# Designing a nanobody against GlpE

The target was the thiosulfate sulfurtransferase GlpE from Coxiella burnetii.

Target sequence: MMYKQISHLEAWELVKKRDIVIADVRDQDSYEEEHIANALHLSMAKLQEYSEKADKEKPVLVYCYHGISSQSVAQHLVEQGFKEVYSLIGGFETWKAHHPTSDANKN

Starting nanobody, numbered sequentially rather than by an antibody scheme: EVQLVESGGGLVQPGRSLTLSCAASGFTFTDYNMGWYRQAPGKQRELVAAILRFASIYADSVKGRFTISRDNAKNSIYLQMNSLRPEDTALYYCAAQEFGGKTIYWGQGTQVTVSS

A model of the two together, with the target as the first chain:
């Protein structure tokens, strides 16, 4: 199985239509400052526990800053048995220019 | 201080090979994603290849021709470039980014020119 790279437009449609996990793999400070609305912070330290315990039937959209490092995390999740995994092209930097985010005010 | 020093660029004929090197210092090398980007005149800087936490990735235009490698003992990465084409002509940059980090550190670049 392979992950899919998807555009911010495709990701927006996916988020609106599906019950999915949005996984932010950036550092804690960046996540707290601003992240995709409803994203779960999935740091490298948390990744092993998540991959062992999570519902692997549920779709996962993985993102980082620019869409590069999230590709390797997405591939790793597929190798751990996740059935439907996406990596966001352009990462958070592209997403925030177009779509809803949460901010440091802890919305 | 993070430092990335590229070497190995030059002028080569189409179809030939080059190896680029990047020596890194000032950070814990094994905690970083490492990569090569390139920028041709008038174009955006683009990813060529990266060694990430769980995988290496390549731009489609270089798959099968270029290989990135990492030597943790020497704090270095390499880019083996085979079957070079004129469209590979660019300034090649070494890049480093801590896992999960926001900052990309850049080297000064090394010029690769592929021409008859």
């Amino acid at each position: 199985m392979m992950y899919k790279q998807i555009s911010h437009l495709e990701a927006w449609e996916l988020v609106k239509k599906r019950d999915i996990v949005i996984a932010d793999v950036r550092d804690q400070d960046s996540y707290e400052e601003e992240h995709i609305a409803n994203a779960l912070h999935l740091s490298m330290a948390k990744l092993q526990e998540y991959s062992e315990k999570a519902d692997k039937e549920k779709p996962v959209l993985v993102y980082c800053y620019h869409g590069i490092s999230s590709q390797s995390v997405a591939q790793h999740l597929v190798e751990q048995g996740f059935k439907e995994v996406y990596s966001l092209i352009g990462g958070f930097e592209t997403w925030k220019a177009h779509h809803p985010t949460s901010d440091a005010n802890k919305n | 201080e993070v430092q990335l020093v590229e070497s190995g660029g030059g002028l080569v004929q189409p179809g030939r090979s080059l190896t680029l090197s990047c020596a890194a210092s000032g950070f814990t090398f094994t905690d970083y994603n490492m990569g090569w980007y390139r920028q041709a005149p008038g174009k955006q800087r683009e990813l060529v290849a990266a060694i990430l936490r769980f995988a290496s990735i390549y731009a489609d235009s270089v798959k099968g021709r270029f290989t990135i490698s990492r030597d943790n003992a020497k704090n270095s990465i390499y880019l083996q470039m085979n079957s070079l084409r004129p469209e590979d002509t660019a300034l090649y940059y070494c890049a480093a980014q801590e896992f999960g980090g926001k900052t990309i550190y850049w080297g000064q670049g090394t010029q690769v020119t592929v021409s008859s």

All structures and binding effects described here were predicted by computation, and none was measured at the bench.

## CDR2 and CDR3 around the target's Met44

The first candidate combined Leu52Gly and Arg53Leu in the binder's CDR2 loop with Phe99Tyr in CDR3. As I read the prediction, these swaps were a gain for binding. Leu52 had rested against the target's Ile68, Ser69 and Ser72, whereas glycine made no lasting contact. Leu53 lay against the target's Met44 as arginine had, offering that hydrophobic side chain an uncharged partner. Phe99 had only grazed Met44, but Tyr99 packed against the target's Ser43, Met44 and Leu47 and hydrogen-bonded to the backbone of Leu42.

The binder also shifted: its Ala55 reached the target's Gln75 and His76, its Ile57 met the target's Gln71, and its Phe54 left the target's Ser72 and Val73. Removing bulk at position 52 may have allowed this move, although no single swap could be credited. This candidate became the reference, the design on which further swaps were made and judged.

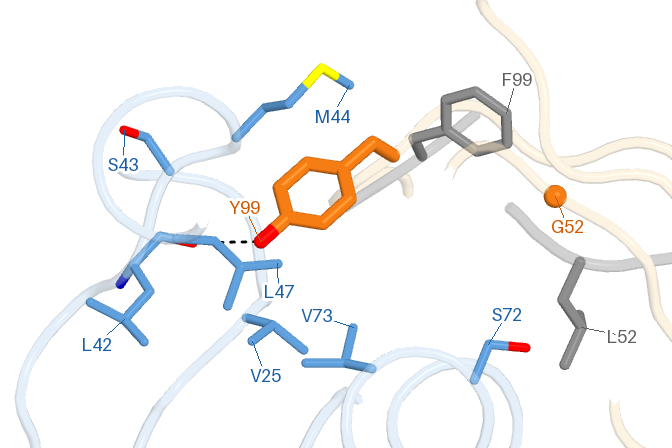
Phe99Tyr and Leu52Gly, with old side chains in gray, new in orange, and target residues including Leu42, Met44, Leu47 and Ser72 in blue. Each close-up shows one of several predicted models, with close polar atoms joined by dashes; the text goes by what most predictions agree on, which may be fewer bonds.

The next candidate introduced Tyr99Phe, and what we saw was steady predicted binding. Without the hydroxyl, the ring lost its hydrogen bond to the target's Leu42 and packed only against Met44. The binder's Ala55 left the target's His76, while its Lys102 formed a salt bridge with the target's Glu93 but also approached the like-charged Lys96. The tyrosine's hydrogen bond therefore seemed dispensable, and the reference stayed as it was.

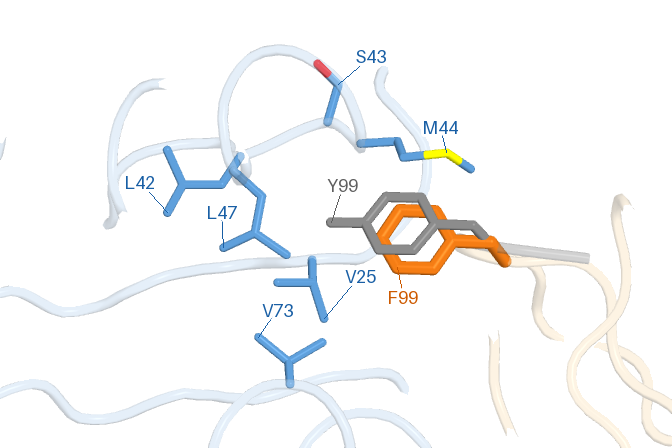
Tyr99Phe beside the target's Leu42, Ser43, Met44 and Leu47.

Taken as a pair, Leu53Pro and the CDR3 swap Gln97Asn gave a candidate expected to bind about as tightly as the reference. Proline's small nonpolar ring kept leucine's contact with the target's Met44. Asparagine, an amide one carbon shorter than glutamine, likewise only brushed the target's Ser69. Little changed at the interface, and the pair was not adopted.

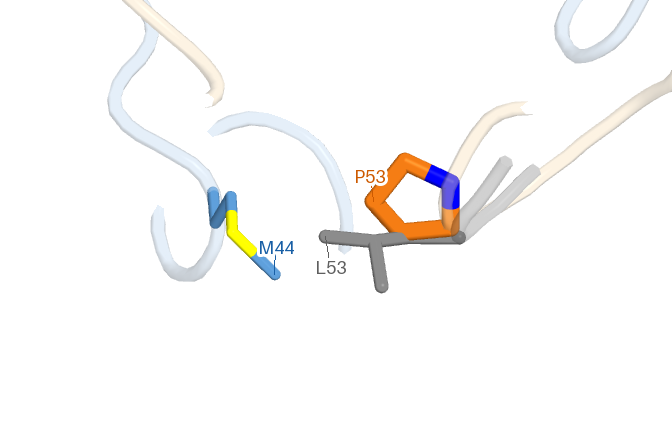
Leu53Pro next to the target's Met44.

Tyr99Pro was, by my reading, a large loss for predicted binding. Tyrosine had bonded to the target's Leu42 backbone and covered Ser43, Met44 and Leu47, but the proline variant could not be placed reliably on the target. Proline lacks the reach of an aromatic ring and restricts the backbone, so it may have both emptied this patch and distorted CDR3. The reference kept Tyr99.

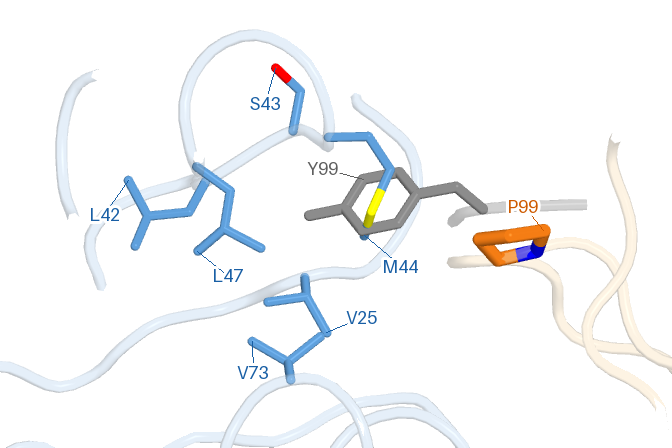
Tyr99Pro with the target's Leu42, Ser43, Met44, Leu47 and Val73.

## CDR3 beside the target's Asp27 and Tyr65

When Gly100Asp and Lys102Ile were introduced together, the prediction was much looser binding. Gly100 had made a backbone-to-backbone hydrogen bond with the target's Asp27, and Lys102 had leaned on the target's Tyr65. No dependable arrangement emerged for the new complex. Placing a carboxylate near Asp27 could have caused repulsion, and any side chain could have cramped the loop, but the isoleucine may also have contributed. Both swaps were dropped.

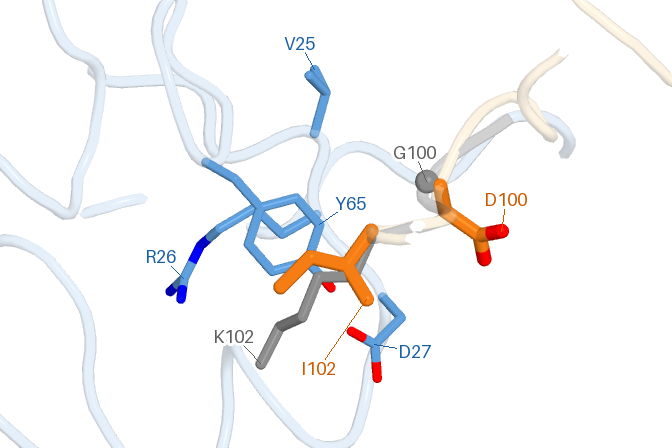
Gly100Asp and Lys102Ile with the target's Val25, Arg26, Asp27 and Tyr65.

Taken alone, Gly100Tyr was predicted to bind far less tightly than the reference. Where glycine had held the backbone of the target's Asp27, tyrosine left the binder's whole placement uncertain. Because tyrosine is neutral, charge repulsion could not explain this result. More likely, the loop needed glycine's small size or its unusual freedom of backbone angles. Gly100 was retained.

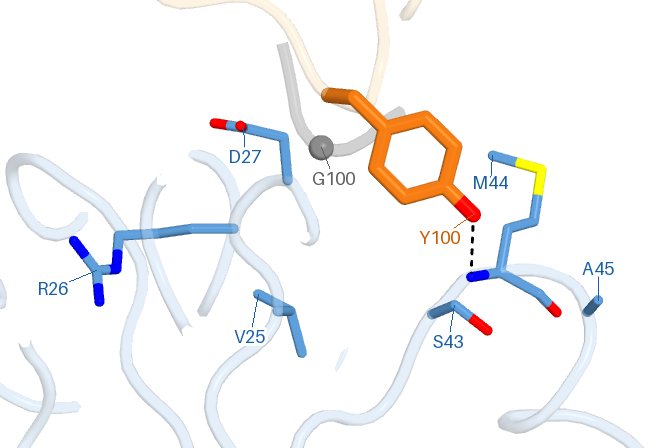
Gly100Tyr near the target's Val25, Arg26, Asp27 and Met44.

## The target's helices and neighbouring loops

The way I saw it, Ala55Ile in CDR2 was a large computed loss for binding. Alanine's methyl group had sat against the helical residues Gln75 and His76 of the target, and the isoleucine variant yielded no trustworthy complex. Isoleucine branches close to the backbone, so I suspected that it was too bulky for so close an approach. The reference kept alanine.

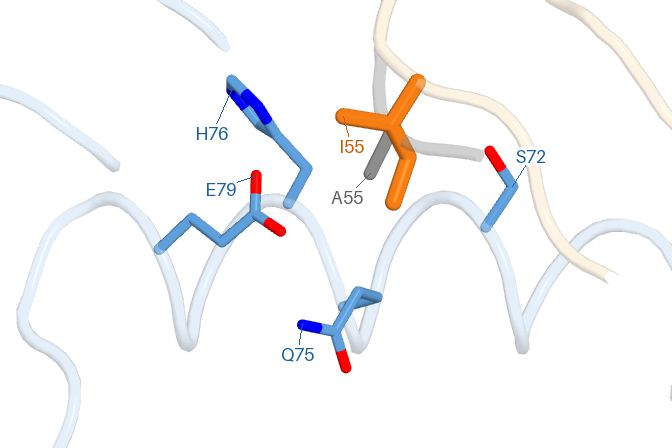
Ala55Ile beside the target's Ser72, Gln75, His76 and Glu79.

Introducing Leu53Pro together with Tyr99Phe gave tighter predicted binding. Pro53 maintained the contact with the target's Met44. Phe99 gave up the hydrogen bond to the target's Leu42, but kept Ser43, Met44 and Leu47 and also reached Val73, a largely hydrophobic patch suited to a plain aromatic ring.

Tyr99Phe had been neutral alone, and Leu53Pro had been neutral alongside Gln97Asn. Since positions 53 and 99 both touched the same methionine, proline may have let the phenylalanine settle more fully into the patch. This candidate became the reference.

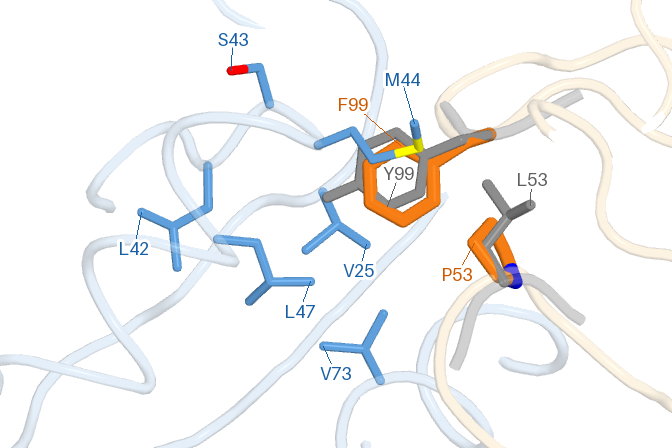
Tyr99Phe and Leu53Pro with the target's Ser43, Met44, Leu47 and Val73.

On its own, Glu98Arg in CDR3 gave a candidate expected to bind more tightly than the reference. Glutamate had had no stable partner on the target, whereas arginine formed a salt bridge with Asp27. The binder's Gly100 also gained a hydrogen bond from its backbone to the target's Tyr65. Reversing the charge probably helped by putting a long, positive side chain within reach of an aspartate whose backbone the loop already held. Arg98 was carried forward in the new reference.

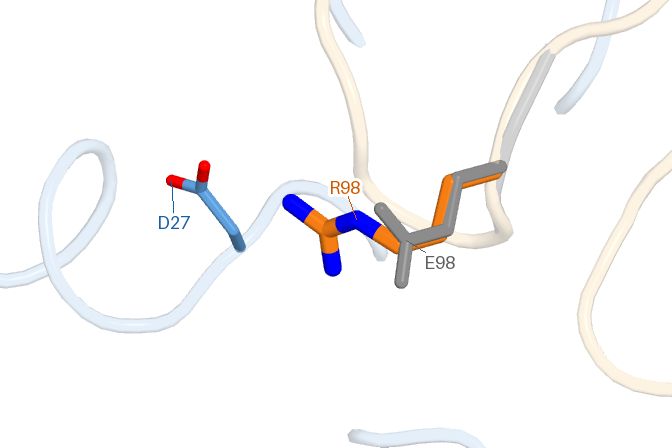
Glu98Arg and the target's Asp27.

The next candidate combined Ile57Arg in CDR2 with Phe99Tyr and Lys102Met in CDR3, and I read it as a large loss for predicted binding. Ile57 had touched the target's Tyr3, Gln71 and Gln75. Arginine hydrogen-bonded to Gln71 and lay against it and Ser72, giving up Tyr3 and Gln75. Tyr99 regained the bond to the target's Leu42 and traded Val73 for Ser43, while Met102 stayed against the target's Tyr65.

The lost packing may have outweighed the new hydrogen bonds, since polar groups must give up water to pair with each other. The swaps' effects could not be separated, and none was kept.

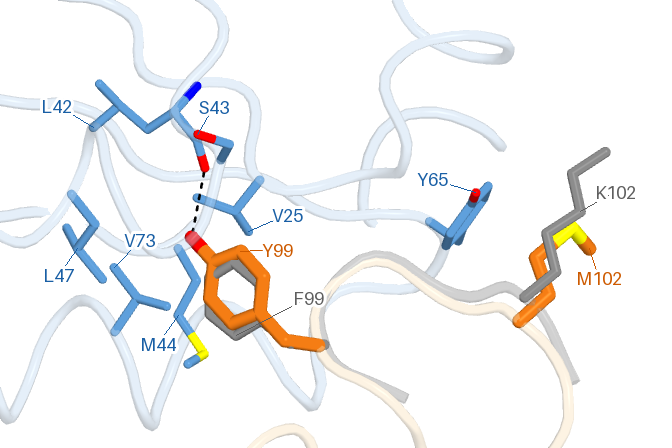
Phe99Tyr and Lys102Met with target residues including Leu42, Met44, Tyr65 and Val73.

With Phe54His, Ala55Arg and Ile57His introduced into CDR2, we saw much looser modelled binding. In the reference, Phe54 had packed against the target's Met44, Leu47 and His76, Ala55 against its Gln75 and His76, and Ile57 against its Tyr3, Gln71 and Gln75. The candidate's position was too uncertain to assign new contacts. Making this nonpolar face polar, with a much larger residue at position 55, plausibly spoiled its fit against the helices. The reference stood.

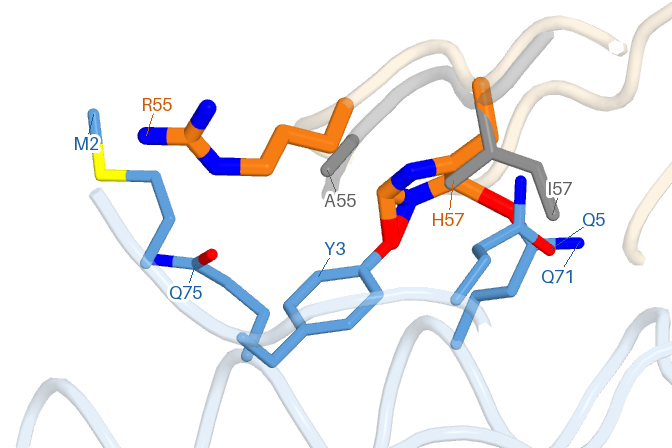
Ile57His and Ala55Arg near the target's Met2, Tyr3, Gln71 and Gln75, with the old binder laid onto the new pose.

Taken together, Thr30Ile in CDR1, Ala55Ile and Gln97Asn were predicted to bind far less tightly than the reference. Thr30 had only skimmed the target's Met44, and Ile30 found no steady partner. Ile55 met the target's Tyr3, Gln71 and Gln75 but lost His76, while Asn97 grazed the target's His66 as well as Ser69.

The binder moved, bringing its Asn33 and Ala50 onto the target's Ile68, with Asn33 also hydrogen-bonding to Ser69. Its Pro53 and Phe54 came away from the target's Met44, and Phe54 also left the target's Leu47. This fitted the idea that bulk at position 55 displaced CDR2, though the other swaps may have played a part. The candidate was set aside.

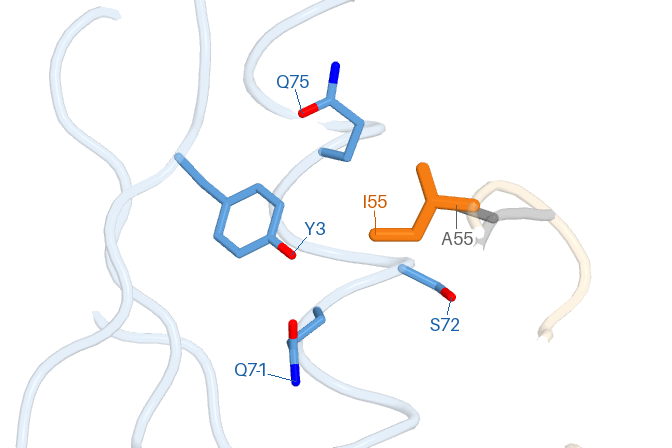
Ala55Ile near the target's Tyr3, Gln71, Ser72 and Gln75, with the old binder superimposed on the new pose.

## Around the target's Asp27, Ser69 and Met44

To my eye, Gly100Gln was a large loss for predicted binding. Glutamine kept the backbone bond with the target's Asp27, though not the bond to Tyr65. It added hydrogen bonds to the target's backbone at Val25, Arg26 and Leu42, and packed against Val25, Arg26 and Ser43. Elsewhere, the binder's own Leu47 met the target's Ile68, and its Ala55 backbone bonded to the target's Ser72.

However, the binder's Pro53 and Phe54 both lost the target's Met44, and its Ala55 lost His76. Making room for a side chain at position 100 apparently disturbed CDR2 packing that mattered more than the added bonds. Glycine stayed.

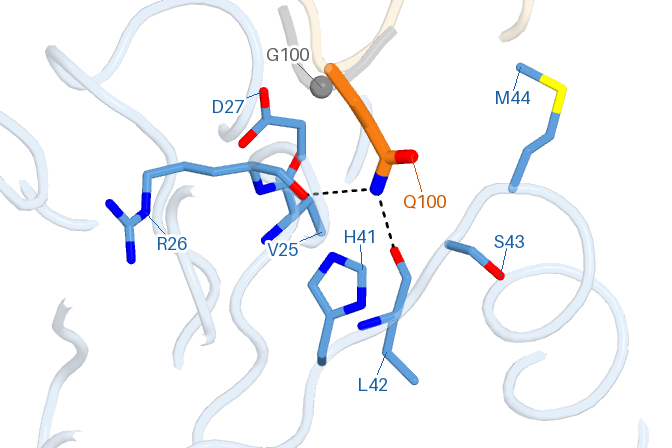
Gly100Gln among the target's Val25, Arg26, Asp27, Leu42 and Ser43.

When Gln97Asn was introduced by itself, computed binding held steady. Either amide made only glancing contact with the target's Ser69. The binder's Leu47 picked up the target's Ile68, and its Lys102 formed a salt bridge with the target's Glu93. Meanwhile, its Ile57 lost the target's Tyr3, and its Gly100 lost the bond to Tyr65. These changes may have cancelled out, and the reference kept Gln97.

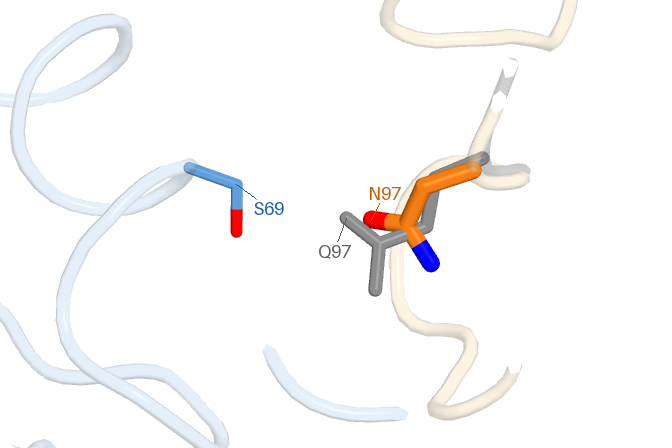
Gln97Asn beside the target's Ser69.

As a pair, Pro53Ala and Gln97Asn gave a candidate expected to bind less tightly than the reference. Ala53 still touched the target's Met44, and Asn97 now hydrogen-bonded to the target's Ser69. The binder's Tyr37 and Leu47 gained the target's Ile68, and its Phe54 gained Ser72. However, its Ile57 left the target's Tyr3, and its Phe99 left the target's Leu47 and Val73. Since Gln97Asn alone had been neutral, the loss pointed to the alanine, at least in this pairing, and supported the inference that Pro53 helped seat Phe99. Neither swap was kept.

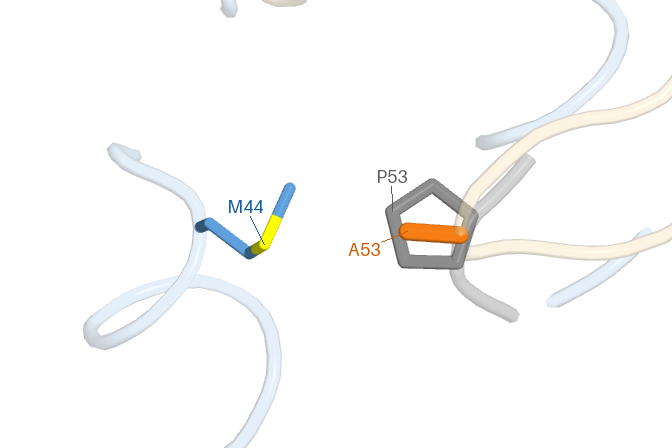
Pro53Ala next to the target's Met44.

## The whole interface

The best design was the reference established by Glu98Arg. It differed from the start by Leu52Gly, Arg53Pro and Glu98Arg, with position 99 back at phenylalanine. Its predicted binding was far better than that of the starting nanobody, although confidence in the modelled interface was only moderate.

Final sequence: EVQLVESGGGLVQPGRSLTLSCAASGFTFTDYNMGWYRQAPGKQRELVAAIGPFASIYADSVKGRFTISRDNAKNSIYLQMNSLRPEDTALYYCAAQRFGGKTIYWGQGTQVTVSS

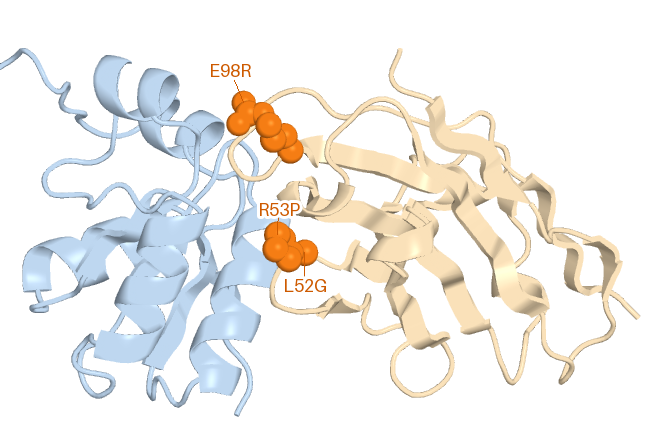
The final complex, with the target in pale blue, the binder in pale orange and the side chains that differ from the start as orange spheres.

The predictions favored a binder that covered the target's Met44, Leu47 and Val73 with nonpolar side chains, namely phenylalanines at binder positions 54 and 99 alongside proline at 53. Against the target's helix from Gln71 to His76, they favored a small alanine at 55 and a hydrophobic isoleucine at 57. Glycine at 52 accompanied this arrangement, though positions 52, 54 and 57 were never changed alone. At the target's Asp27, they favored a positive arginine at binder position 98 and a glycine at 100 bonding through its backbone, with the binder's Lys102 resting on the target's Tyr65.

They disfavored proline at 99, bulk at 55, every side chain tried at 100, and combinations that made the CDR2 face more polar. Extra hydrogen bonds did not improve predicted binding in candidates that had lost nonpolar packing.